Side-chain changes in a minibinder against a Lachnospiraceae WYL domain-containing protein

The binder covers a surface of helices and loops on its target, a WYL domain-containing protein from Lachnospiraceae, where leucines and aromatic side chains lie among charged residues. The starting design, an 82-residue minibinder, meets this surface with its second and third helices.

Target sequence: MGNTINLGRMISCEKYNGTLSLEKDNLLRPRKVIFELVDKRNALERVLLHFAHFEKHVKKLDDLHYLITIFYDKEDETEMLIRILSFGPMIKVTAPKHFVGLIKKRLIEQKSCGL

Starting binder sequence: SSAALRRLVADQVARRARRDAGDNRSLARSYQNVGADVAQVFLLRAERGIPVDPREVMRVLQRHLDYALRWYRRKARAAGLQ

Predicted starting complex, target first:
Amino acid sequence: MGNTINLGRMISCEKYNGTLSLEKDNLLRPRKVIFELVDKRNALERVLLHFAHFEKHVKKLDDLHYLITIFYDKEDETEMLIRILSFGPMIKVTAPKHFVGLIKKRLIEQKSCGL
Amino acid sequence: SSAALRRLVADQVARRARRDAGDNRSLARSYQNVGADVAQVFLLRAERGIPVDPREVMRVLQRHLDYALRWYRRKARAAGLQ
């Protein structure tokens, strides 16, 4: 009974082992971005390295597709946006809506710049 | 082998964490994240038939640990902690 109930949570807990301290999660209130990744041209490897110091969850959907969640601090959001945009069509941000809006705004601004 | 690669990375992460982080759990966790992802990158390469050179593993690991440290210090200064 206990083994099977906590299997999935135990895997998450290992990667998420910061919830025990005081209200750290709440005080830092990390933001997250969730995106789909097409692993062409070693995109998975590049994402792992470009975001190596961030806590992240990687879920394999099939041979080429992954669902990735990256946790980051609010003050790092512009850097997150820029790094994600550098992957071009290999990344599709799906959540949260706030981040999707940031993506769209940047693309509109680039178009207005005469590109 | 995968066990040998994981040990190589874990040993270096531990050495760097002792040197740079001490009791700083946030920086130590950042280093562990770097180590896990660097190891996974080279395991992926090995699965695809790309030879794993321990010198390259260490070079990539050290570069990303250095970046994590600089990233942490920049954020600490911005927050007025140092």

Every structure and every effect on binding described here is computed rather than measured. Each candidate makes one change to the current lead, the best design so far, and is compared with it.

R45H replaces binder Arg45, which forms a salt bridge from helix 2 to target Glu45. Predicted binding is about the same, and the starting design remains the lead. The pose shifts and histidine hydrogen-bonds to Glu45, suggesting that another polar contact can stand in for the salt bridge.

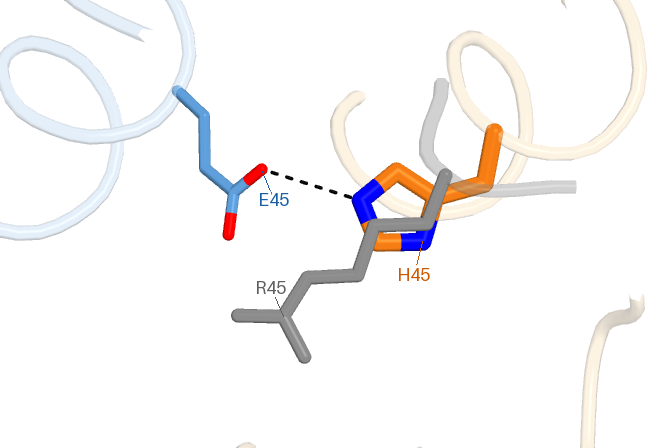
R45H beside target Glu45, with the old side chain in gray, the new one in orange and the target residue in blue. Throughout, dashed lines are the polar contacts of just the one model drawn; a bond that most other predictions lack is treated as absent in the text.

H64A shortens binder His64, a helix 3 residue resting against target Leu49. The candidate is predicted to bind more weakly and is set aside. Alanine makes no lasting target contact, the binder moves, and its Tyr67 no longer packs against target Arg83. The histidine ring probably helps seat this stretch of helix.

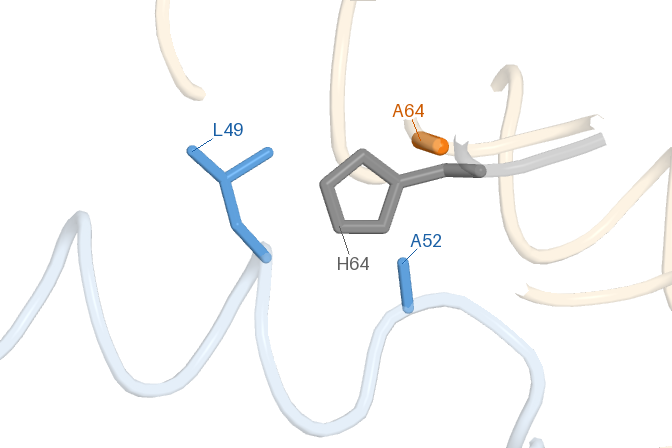
H64A with target Leu49 and Ala52.

In helix 2, Q40I exchanges binder Gln40, which lies against target Leu48. This candidate comes out ahead in the prediction and becomes the current lead. Isoleucine meets the same leucine in a shifted pose, and its branched hydrocarbon likely suits that nonpolar neighbor better than a polar amide does.

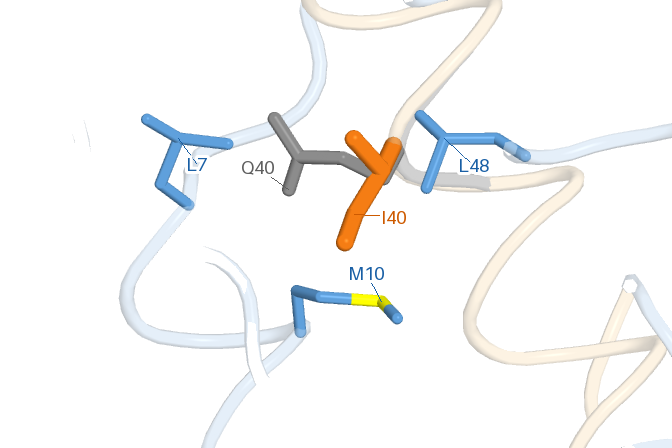
Q40I with target Leu7, Met10 and Leu48, the old binder superimposed on the new pose.

S1Y alters the binder's N-terminal Ser1, which has no stable contact with the target. The candidate underperforms in silico, so serine stays. The pose shifts, but tyrosine finds no steady partner either, and the contacts do not explain the loss.

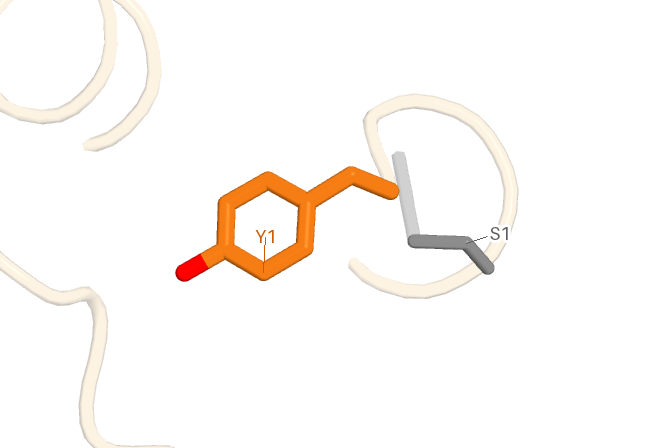
S1Y, the old binder superimposed on the new pose, with no target residue close enough to draw.

S2P replaces binder Ser2, at the start of helix 1 and also without a steady target partner. The prediction is essentially unchanged, and the change is not kept. Proline stays off the target, and although the shifted pose brings binder Lys75 against target Glu75, no clear benefit follows.

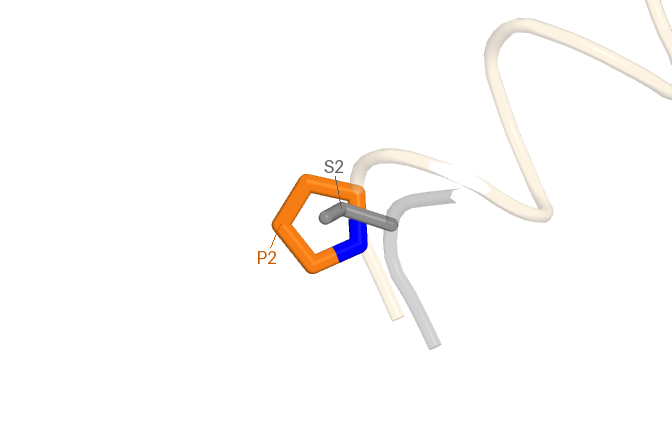
S2P, the old binder superimposed on the new pose, with no target residue nearby.

Binder Arg48 in helix 2 forms a salt bridge with target Asp39 and a hydrogen bond to target Asn42. With R48K, the candidate scores level with the current lead, which is retained. The binder moves and lysine only grazes Asn42, so the arginine's polar contacts appear to contribute little overall.

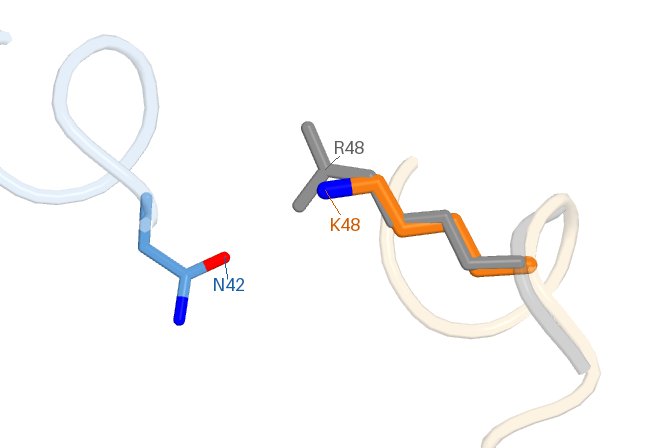
R48K with target Asn42, the old binder superimposed on the new pose.

A3R puts a long, charged side chain in place of binder Ala3, a helix 1 residue outside the interface. The result is neither a better nor a poorer predicted binder, and alanine stays. Despite a shift in pose, arginine gains no persistent target contact.

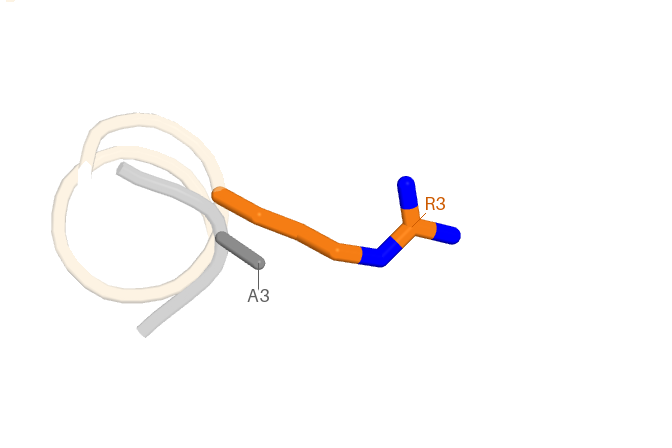
A3R, the old binder superimposed on the new pose, with no target residue in range.

K75H changes binder Lys75 in helix 3, which forms salt bridges with target Asp73 and Asp76 and lies against the latter. The candidate is predicted to bind far more weakly and is dropped. It cannot be placed reliably on the target, so its contacts are unknown. Histidine is shorter and mostly uncharged at neutral pH, and plausibly cannot satisfy these aspartates as lysine does.

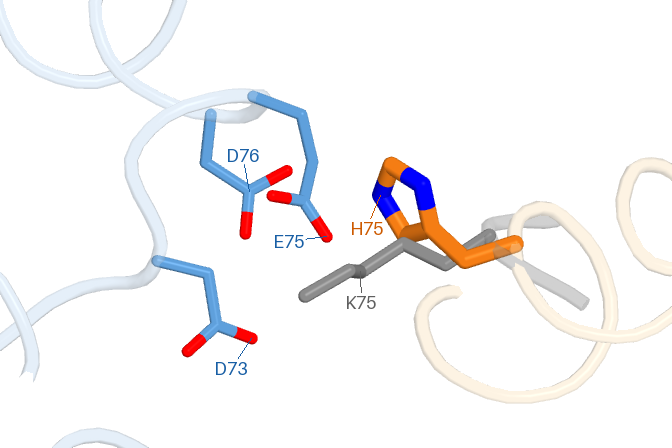
K75H with target Asp73, Glu75 and Asp76, the variant superimposed on the earlier design's pose.

D37S replaces binder Asp37 in helix 2, which touches target Leu48, Ala52 and Lys56 and forms a salt bridge with that lysine. The candidate is predicted to bind more tightly and becomes the current lead, carrying Q40I with it. Serine remains against Ala52 and hydrogen-bonds both to its backbone and to Lys56. As the pose adjusts, binder Val60 reaches target Leu49, and binder His64 reaches target Ala52. A small, neutral hydroxyl may fit this partly nonpolar site well enough to outweigh the lost salt bridge.

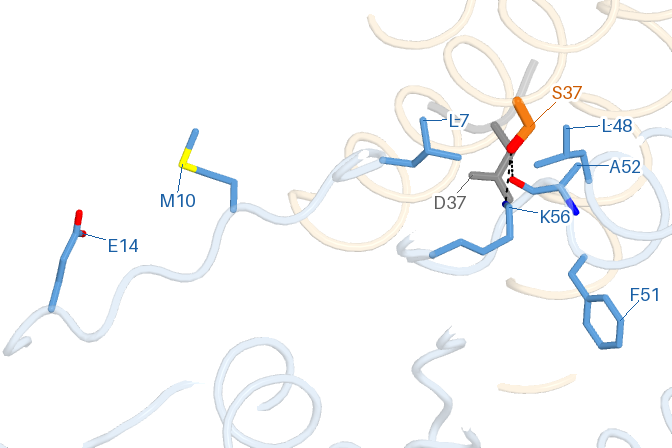
D37S among target residues including Leu48, Phe51, Ala52 and Lys56.

S30A removes the hydroxyl of binder Ser30, which brushes target His53 from helix 2. The two designs come out even in the prediction, and serine is retained. In a shifted pose, alanine makes similarly faint contact, suggesting that the hydroxyl matters little.

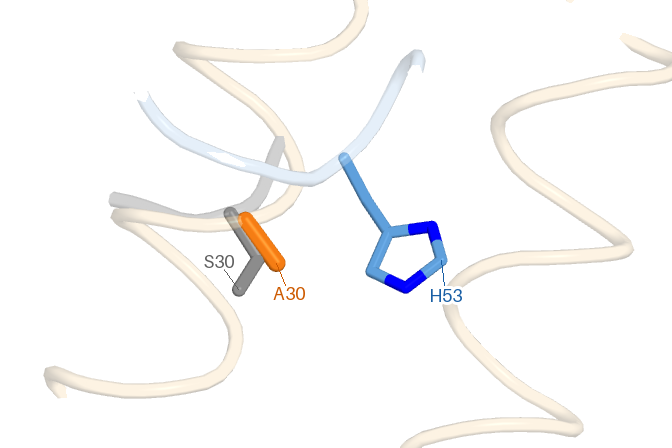
S30A with target His53.

I40V trims binder Ile40, which now rests against target Leu7 as well as Leu48. The candidate performs comparably in silico, and isoleucine stays. Valine keeps only the Leu48 contact, which implies that nonpolar packing there matters more than reaching Leu7.

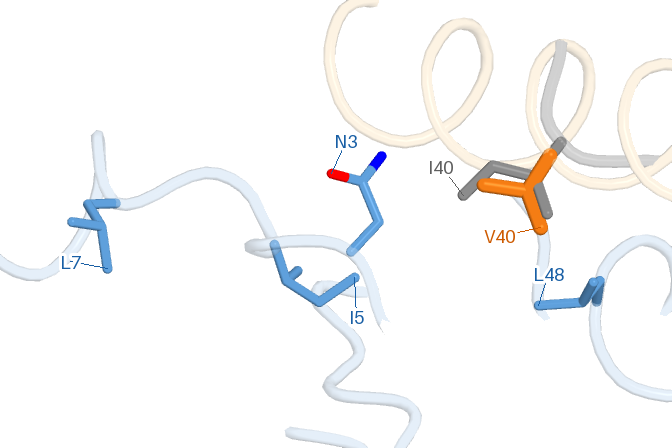
I40V with target Asn3, Ile5, Leu7 and Leu48.

N24D adds a negative charge at binder Asn24, a loop residue with no regular target contact. Predicted binding holds steady, and the current lead stands. The pose shifts, but aspartate also remains unengaged, which probably accounts for the tolerance.

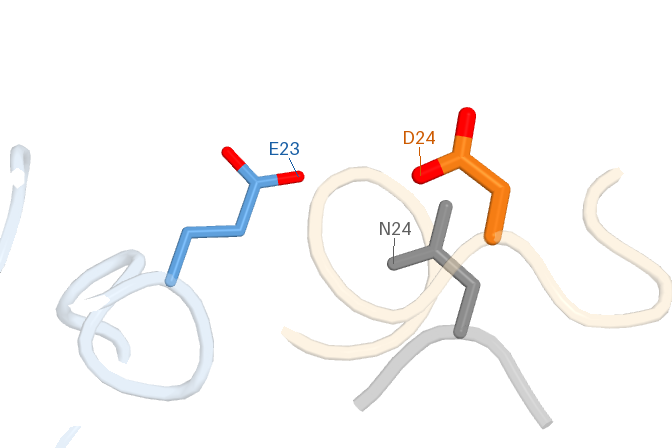
N24D with target Glu23.

R29E reverses the charge of binder Arg29 in helix 2, which has no lasting partner on the target. The candidate scores about the same and is not adopted. After a shift in pose, glutamate just skims target Ile5, apparently too lightly to matter.

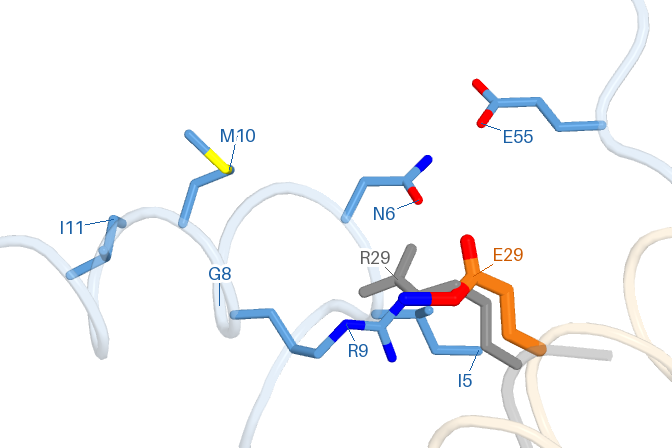
R29E with target residues including Ile5, Arg9 and Glu55.

R25D reverses the charge of binder Arg25, another helix 2 residue lacking steady target contact. No clear difference emerges in the prediction, so arginine remains. Aspartate does not engage the target either, and charge here seems unimportant.

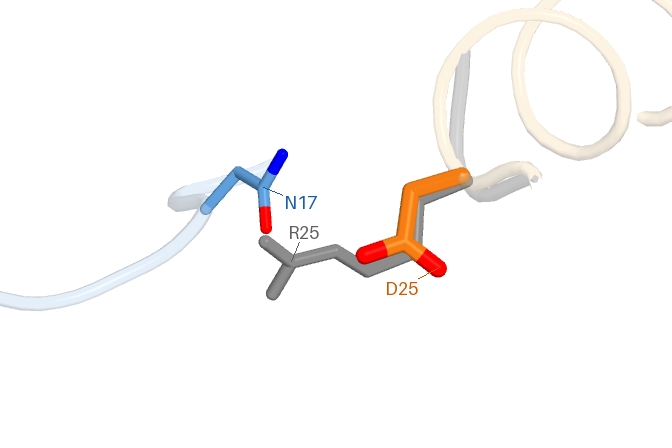
R25D with target Asn17, the old binder superimposed on the new pose.

R29L gives the unengaged binder Arg29 a nonpolar replacement. The candidate is predicted to bind about as tightly as the current lead and is not kept. Leucine forms no stable target contact, consistent with a peripheral position that accepts positive, negative and nonpolar side chains.

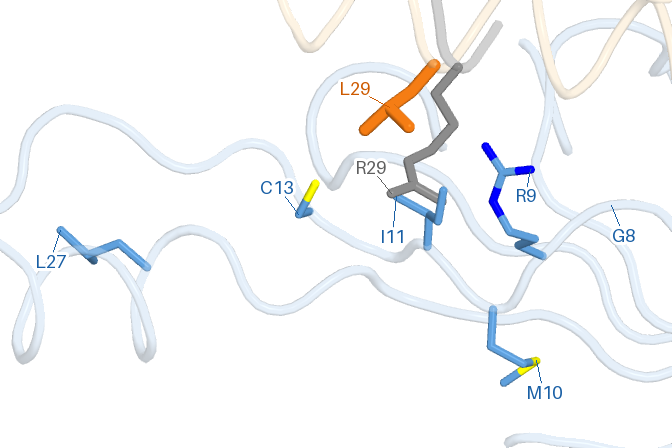
R29L with target residues including Arg9, Met10 and Ile11.

N33H replaces binder Asn33 in helix 2, which lies against target His53 and Phe54 and hydrogen-bonds to the His53 backbone. The candidate is a comparable predicted binder, and asparagine stays. Histidine keeps the packing and extends it to target Glu55 but loses the hydrogen bond, and these effects may offset each other.

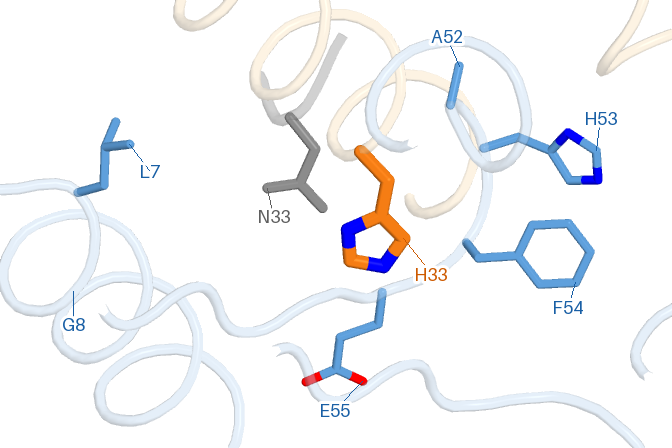
N33H with target residues including His53, Phe54 and Glu55.

The best design overall combines Q40I and D37S. It comes out far ahead of the starting design in the prediction, with a confidently modelled interface.

Final binder sequence: SSAALRRLVADQVARRARRDAGDNRSLARSYQNVGASVAIVFLLRAERGIPVDPREVMRVLQRHLDYALRWYRRKARAAGLQ

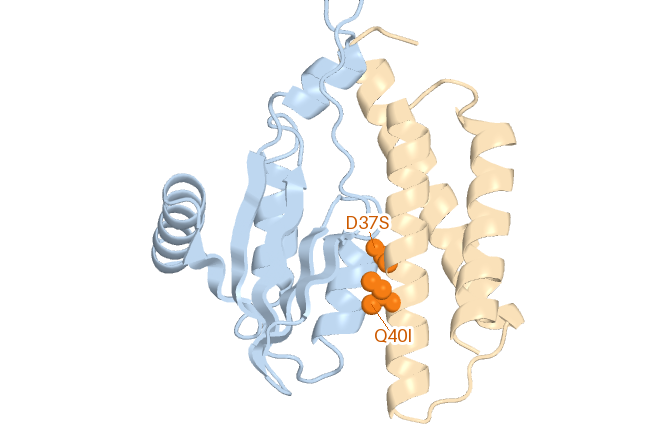
The whole final complex, with the target in pale blue, the binder in pale orange and the side chains changed by Q40I and D37S as orange spheres.

Against this target, the predictions favor nonpolar packing on the leucines, with polar contacts alongside. In binder helix 2, they favor isoleucine or valine at position 40, against target Leu48, and a small, neutral hydrogen-bonding residue, serine, at position 37, beside target Ala52 and Lys56. In helix 3, they favor the bulk of His64 against target Leu49 and Ala52, and the long, positive Lys75 at target Asp73 and Asp76.

The modelled interface also includes binder Val34 on target Ala52 and His53, binder Val41 and Leu44 on the target leucines, and binder Tyr67 and Trp71 around target His53, though no candidate tests these positions. Binder positions 33, 45 and 48 tolerate the polar replacements tried, while changes at or beyond the rim bring no predicted gain. The predictions argue against glutamine at binder position 40, aspartate at 37, alanine at 64, tyrosine at 1 and, most strongly, exchanging Lys75 for histidine.